Client: The target is a DNA-binding protein from Streptosporangiales, possibly just one domain of it.

Target sequence: MTFTSPDIPDHEGFAAPVLPTGESAPSAAAFTKTFVGYQAACSCGWTDRRRFPATPEGAKETEYRWWSRHAAPLIAAAPPGELVARSNLLCERITGLAAERPLAALALLSQVESWQRTLLDQAVAQARENGASWAQIGEAMGISKQSAHERFRAQVSS

Starting minibinder: PPFFLSEAERIAIARRRYRLFLEDVAEDADDDGGDDDERSPEFIQRRLRSFPPELQQYFPYLRAA

Folding the sequences together gives this model.
Amino acid sequence: MTFTSPDIPDHEGFAAPVLPTGESAPSAAAFTKTFVGYQAACSCGWTDRRRFPATPEGAKETEYRWWSRHAAPLIAAAPPGELVARSNLLCERITGLAAERPLAALALLSQVESWQRTLLDQAVAQARENGASWAQIGEAMGISKQSAHERFRAQVSS
Amino acid sequence: PPFFLSEAERIAIARRRYRLFLEDVAEDADDDGGDDDERSPEFIQRRLRSFPPELQQYFPYLRAA
Repeated sequence: MTFTSPDIPDHEGFAAPVLPTGESAPSAAAFTKTFVGYQAACSCGWTDRRRFPATPEGAKETEYRWWSRHAAPLIAAAPPGELVARSNLLCERITGLAAERPLAALALLSQVESWQRTLLDQAVAQARENGASWAQIGEAMGISKQSAHERFRAQVSS
Repeated sequence: PPFFLSEAERIAIARRRYRLFLEDVAEDADDDGGDDDERSPEFIQRRLRSFPPELQQYFPYLRAA
């Protein structure tokens, strides 16, 4: 059984069996006769640290963990597809501009750097106001918790 | 109807899930060392308010009880 959401189509959650050794099996397809629990896991490589009993109730809590600990933050961090597409097109167009009119590309990139910096600081401040942890901010940005904290701590501390 | 959860069962599920939420808060804060505002009641309330609406219903109810 897999857990899915159309909002994050590249993620398939599952209840990974936990072996007596404490290792978790990579999927239910590698069935063994003995397992002692479940652990939420995802096709993207994410695994929950929490483990639940090898019971129907434990499997339900494992599914809840995929939703609450993994899927919900991912959905909250997913940029609108339209904006992603426009961003990709902008990247392609600036690449072409740089080849044809490099000084114009530099001028545009200077403007982008300026307002991008401002928007990033604003988004981090708003995330902290909403109770997002540095771990969550780091996940959204593809950097470590420590990197996110160090990079932006002056906004929160002072 | 397919959903025959009693009030007591709903409360028990909500209580268990709130405990897990508090453990997640602690885990997220744990490795950073010096900046502990993520454990403060004010931060936890902000985090709870931003939780998806479907999940919030159990947390406010549990805290109110």

Consultant: Every structure and binding effect discussed here is computed, not measured.

Client: The first step is E38F. The binder's Glu38, in a loop, forms a salt bridge with the target's Arg128, rests against Ser133 and hydrogen-bonds to the Trp134 backbone.

Consultant: Computed binding goes down sharply, and the variant cannot be placed reliably. Phenylalanine can supply neither the charge nor the hydrogen bond, which probably explains the loss.

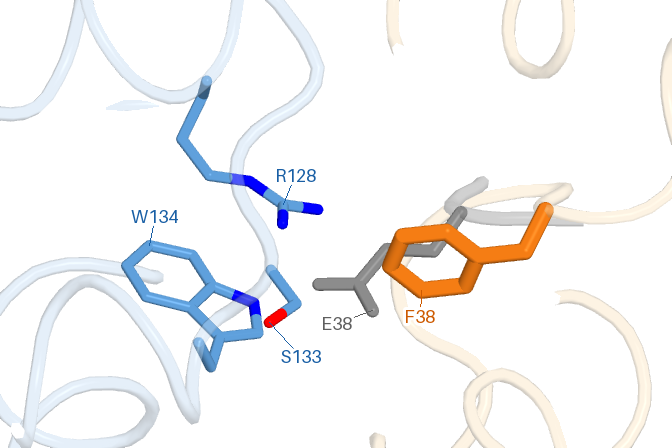
E38F beside the target's Arg128, Ser133 and Trp134, with the old side chain gray, the new one orange and target residues blue. Throughout, dashed lines are the polar contacts of just the one model drawn; the description keeps to bonds found in a majority of the models.

Client: What about E23W? Glu23, in the binder's first helix, pairs with the target's Arg50.

Consultant: The modelled interaction gets much weaker, with no dependable binding position. A bulky, neutral ring replaces the arginine's charge partner, and either the size or the lost charge could be responsible.

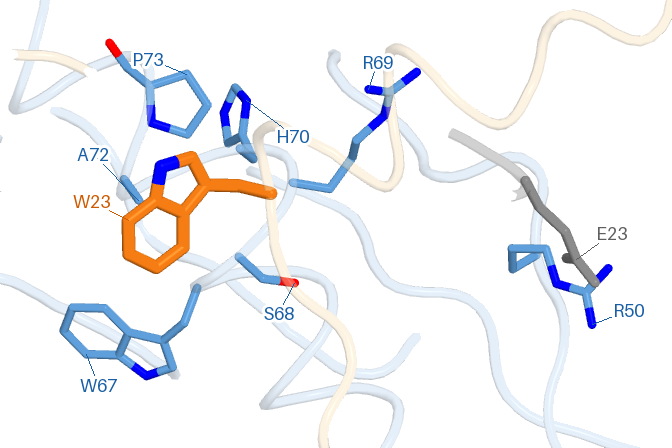
E23W with the target's Arg50, Trp67 and Arg69.

Client: E38K reverses the charge of the binder glutamate that contacts Arg128, Ser133 and Trp134.

Consultant: That is predicted to be strongly deleterious. Lys38 still touches Arg128, but two positive charges now sit together and likely repel. The Trp134 bond disappears, and the binder's Glu27 loses its salt bridge to the target's Arg69.

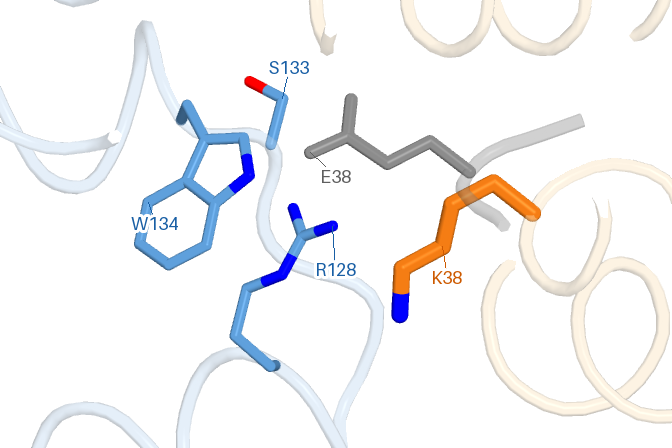
E38K near the target's Arg128, Ser133 and Trp134.

Client: And F43Y? Phe43, in the binder's second helix, lies against the target's Arg128, Gly131 and Ala132.

Consultant: Computed binding falls a long way, leaving the arrangement uncertain. Tyrosine adds only a hydroxyl, so I infer that this close fit has little tolerance for a polar group.

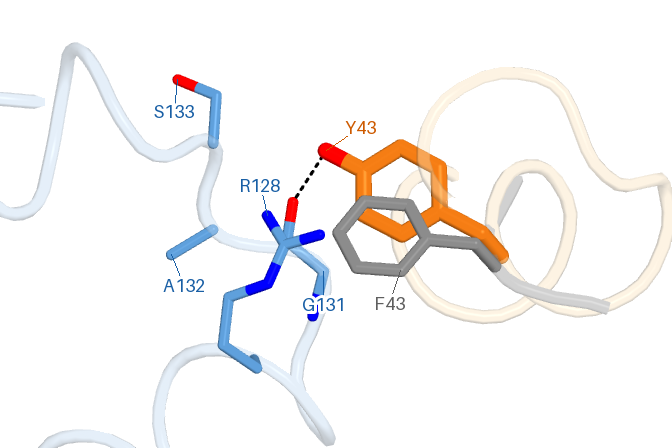
F43Y with the target's Arg128, Gly131 and Ala132.

Client: E38M puts methionine in place of the binder's link to Arg128 and the Trp134 backbone.

Consultant: The modelled interaction is far weaker, and no trustworthy complex emerges. Methionine is flexible and roughly as long as glutamate, so reach without the carboxylate seems insufficient.

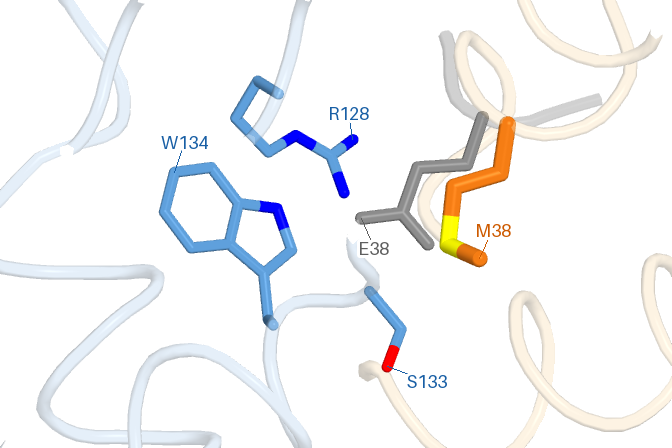
E38M alongside the target's Arg128, Ser133 and Trp134.

Client: How does D24A fare? Asp24, in the binder's first helix, forms salt bridges with the target's Arg65 and Arg69.

Consultant: It is predicted to be very deleterious, with no clear docking position. Alanine suits a helix but cannot balance either arginine, so the acid is probably an anchor.

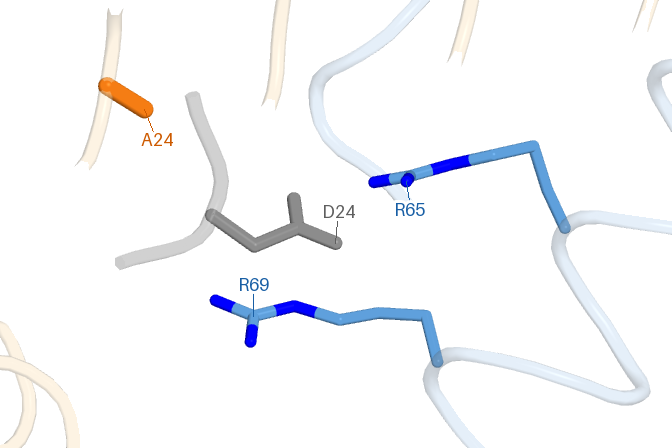
D24A with the target's Arg65 and Arg69.

Client: Next is R46Y. Arg46, in the binder's second helix, hydrogen-bonds to the backbone of the target's Arg128 and Glu129, and leans on Glu129.

Consultant: Computed binding drops steeply, and the placement is unreliable. Those target residues lie near a helix end, where backbone carbonyls tend to be exposed. Arginine can donate hydrogen bonds to several at once, which tyrosine presumably cannot match.

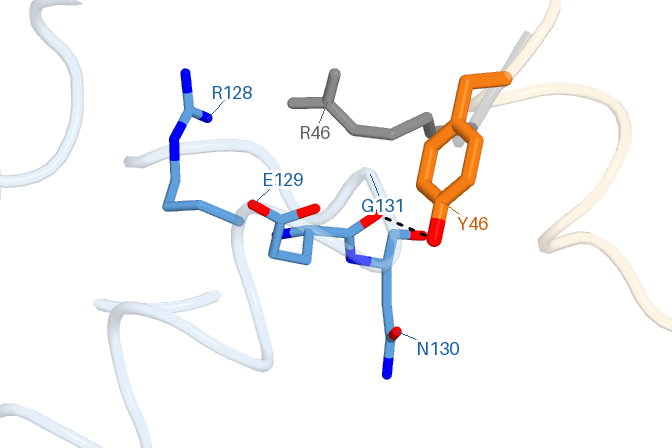
R46Y near the target's Arg128 and Glu129.

Client: F43D puts an acid where the binder's ring meets Arg128, Gly131 and Ala132.

Consultant: The modelled interaction weakens greatly, without a convincing fit. Aspartate could in principle pair with Arg128, but it gives up the broad nonpolar face. Together with the tyrosine result, this suggests the spot prefers a purely hydrophobic side chain.

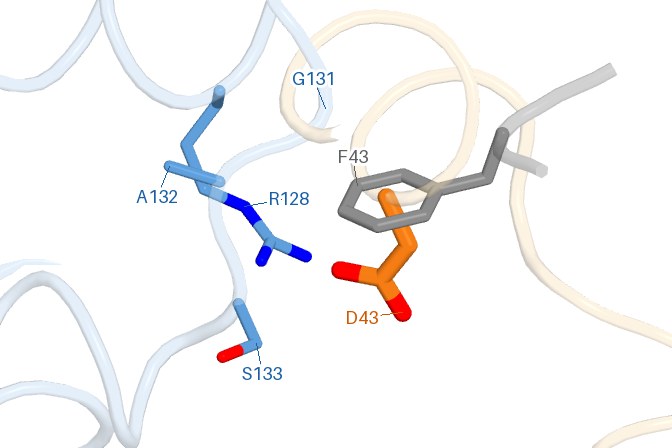
F43D with the target's Arg128, Gly131 and Ala132.

Client: E38D keeps the binder's negative charge by Arg128, Ser133 and Trp134, on a shorter side chain.

Consultant: Computed binding goes down heavily, and the model settles on no reliable arrangement. Being one carbon shorter may prevent the acid from reaching Arg128 and the Trp134 backbone together.

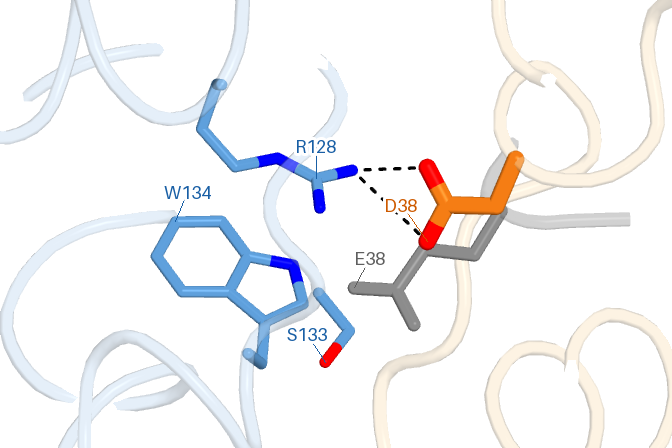
E38D beside the target's Arg128, Ser133 and Trp134.

Client: What happens with R17Y? Arg17, in the binder's first helix, has a salt bridge to the target's Glu61 and touches Tyr64.

Consultant: The modelled interaction gets stronger, and this becomes the working design. Tyr17 lies against the target's Lys60 and Tyr64. The binder's Leu20 gains contact with Glu61 and Tyr64 while leaving Arg50, and its Asp37 loses a salt bridge to Arg128. Better packing around Tyr64 plausibly outweighs the lost charge pairs, especially as the binder's Arg16 still pairs with Glu61.

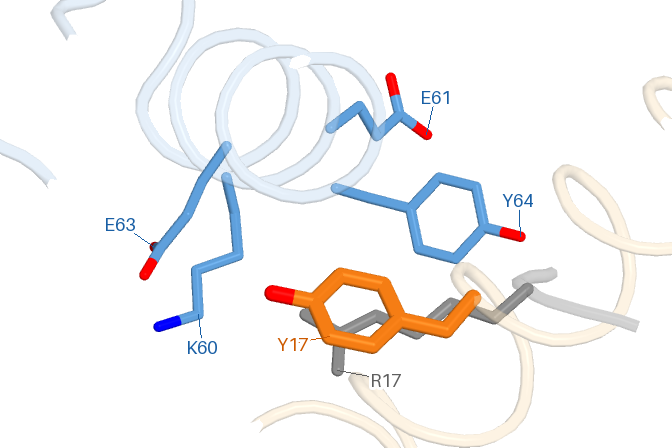
R17Y with the target's Lys60, Glu61 and Tyr64.

Client: With Tyr17 in place, R46E swaps an acid for the binder arginine that bonds to the Arg128 and Glu129 backbone.

Consultant: A large drop in computed binding follows, and the binder's position is unresolved. Glutamate cannot donate hydrogen bonds to carbonyls, and the target's Glu129 may also repel it.

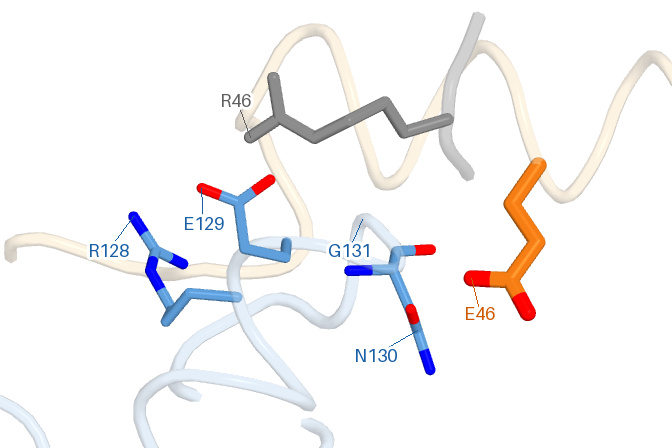
R46E near the target's Arg128 and Glu129.

Client: E38D comes up again, now alongside Tyr17. The binder's Glu38 still contacts Arg128, Ser133 and Trp134.

Consultant: It is predicted to be strongly deleterious here too. Asp38 keeps the Arg128 salt bridge but loses Ser133 and the Trp134 backbone. The binder's Asp28 also lets go of Ser133 and Ala135, and a new bridge from its Asp31 to the target's Lys145 does not compensate. This supports the idea that length matters as well as charge.

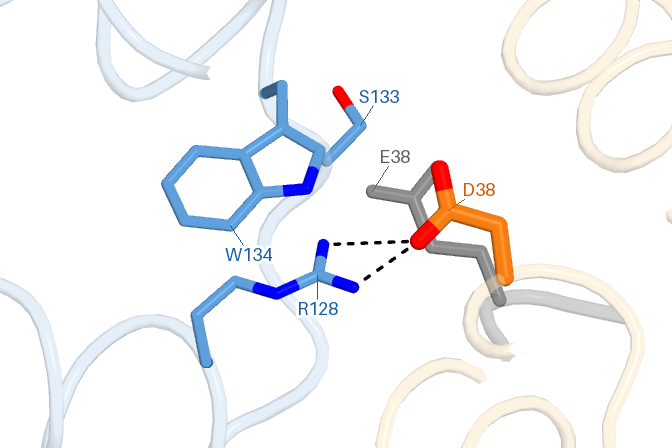
E38D in the Tyr17 design, with the target's Arg128, Ser133 and Trp134.

Client: And F51L? Phe51, in the loop after the binder's second helix, rests on the target's Tyr64.

Consultant: Computed binding goes up, so the working design now carries Leu51 as well as Tyr17. Leucine only grazes Tyr64, and the contacts do not explain the gain. A smaller hydrophobic side chain might let its neighbors settle better, but that is a guess.

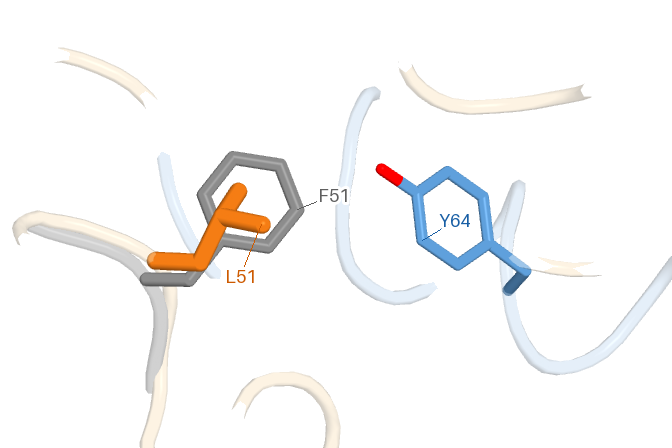
F51L beside the target's Tyr64.

Client: Then R47M. Arg47, in the binder's second helix, touches the target's Gly131 and sits near Arg69, another positive charge.

Consultant: The modelled interaction gets much weaker, with no credible placement. Removing a possible repulsion ought to help, so the contacts leave this unexplained. The arginine may support the binder's own acidic residues or its fold.

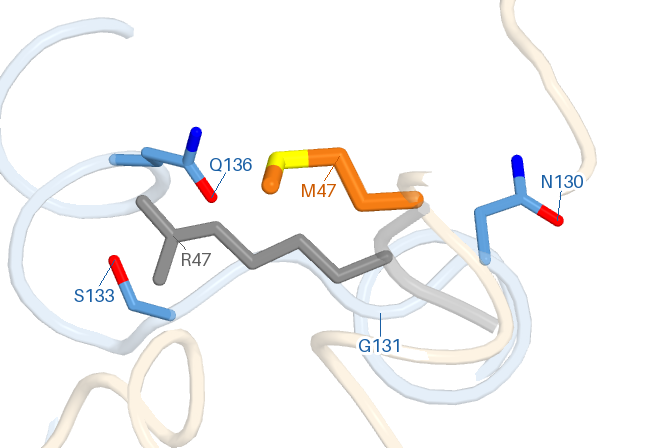
R47M with the target's Asn130, Gly131 and Ser133.

Client: What of Y58S? Tyr58, in the binder's third helix, only brushes the target's Lys60.

Consultant: It is predicted to be deleterious, though less severely than the other losses so far. Ser58 makes faint contact with Lys60 and Trp67. Among shifts elsewhere, the binder's Ile13 leaves Lys60 and its Asp35 loses a hydrogen bond to Trp134. The ring may help indirectly, by holding the binder's helices in position.

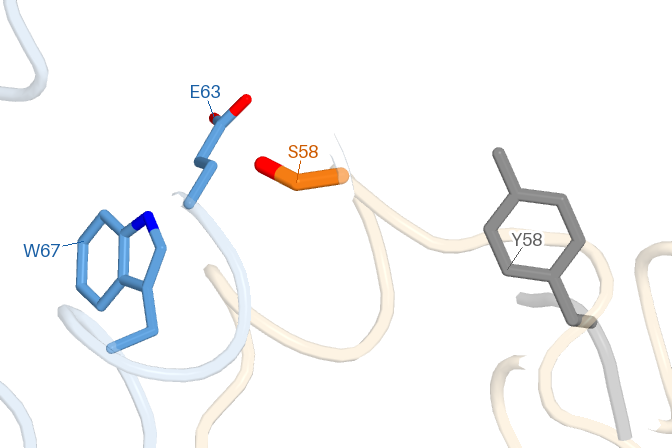
Y58S near the target's Glu63 and Trp67.

Client: R46H places histidine where the binder's arginine bonds to the Arg128 and Glu129 backbone.

Consultant: Computed binding goes down markedly. His46 touches the target's Ala132 but makes neither backbone bond, and the binder's Asp30 loses its bond to Lys145. Histidine is shorter and mostly neutral, so, like tyrosine and glutamate, it apparently cannot replace arginine's long-reaching donors.

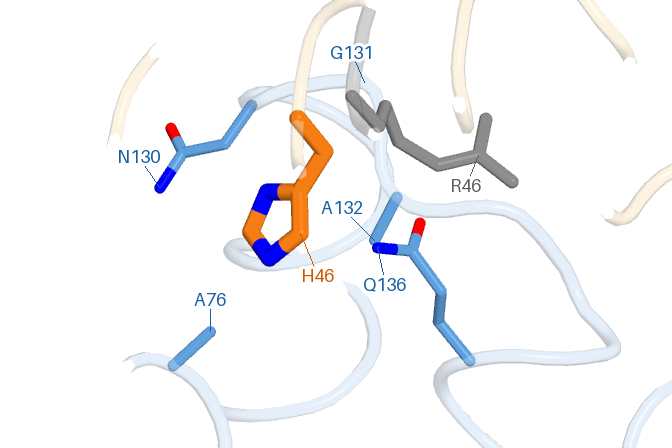
R46H with the target's Asn130, Gly131 and Ala132.

Client: How about Y17P? The binder's Tyr17 lies against the target's Lys60 and Tyr64.

Consultant: The modelled interaction becomes far weaker, and its geometry is uncertain. Proline removes the ring and lacks the backbone NH needed within a helix, so it probably disturbs both the packing and the first helix.

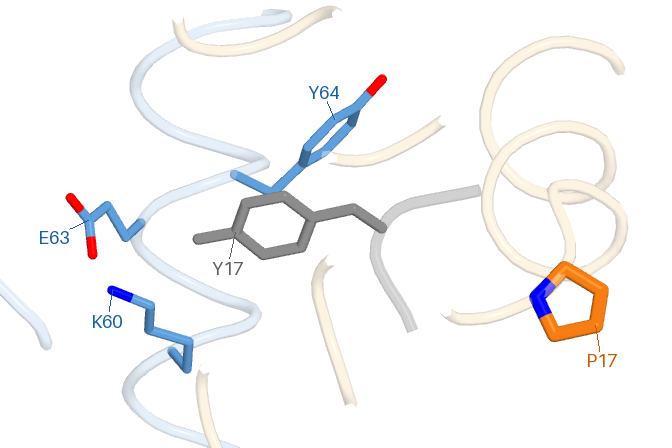
Y17P with the target's Lys60, Glu63 and Tyr64.

Client: Which design comes out best overall?

Consultant: The one carrying R17Y+F51L. Its computed binding is far stronger than the starting design's, and its interface is predicted with confidence.

Final sequence: PPFFLSEAERIAIARRYYRLFLEDVAEDADDDGGDDDERSPEFIQRRLRSLPPELQQYFPYLRAA

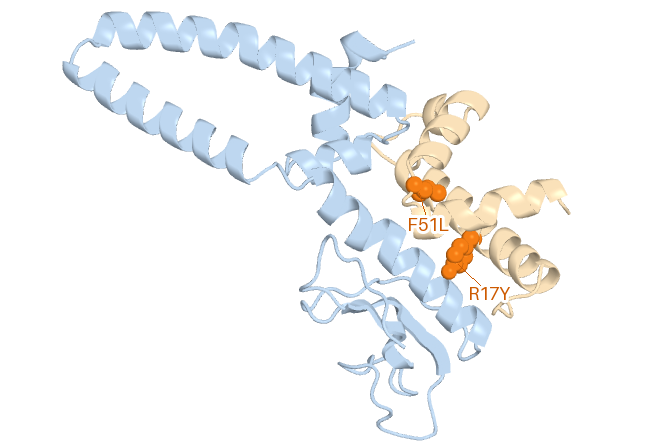
The whole final complex, with the target pale blue, the binder pale orange and the side chains that differ from the start as orange spheres.

Client: So what does this target want from a binder?

Consultant: The predictions favor acids facing its arginines: binder Glu23 for Arg50, Asp24 for Arg65 and Arg69, and Glu38 for Arg128. Position 38 appears to need glutamate's full length to reach the Trp134 backbone too. The binder's Glu27, Asp28 and Asp35 add salt bridges in the model, though no mutation tests them.

They also favor phenylalanine at binder position 43, against the target's Gly131 and Ala132, and arginine at 46 for the Arg128 and Glu129 backbone. Around the target's Lys60 and Tyr64, tyrosine at 17 is preferred to arginine. Leu51, Arg47 and Tyr58 are favored in the binder for less certain reasons.

The changes predicted to hurt are removing the acids at 23, 24 or 38, shortening or reversing the one at 38, adding polarity at 43, replacing Arg46 and putting proline at 17. Even conservative swaps can be costly in these models when a side chain makes several contacts at once.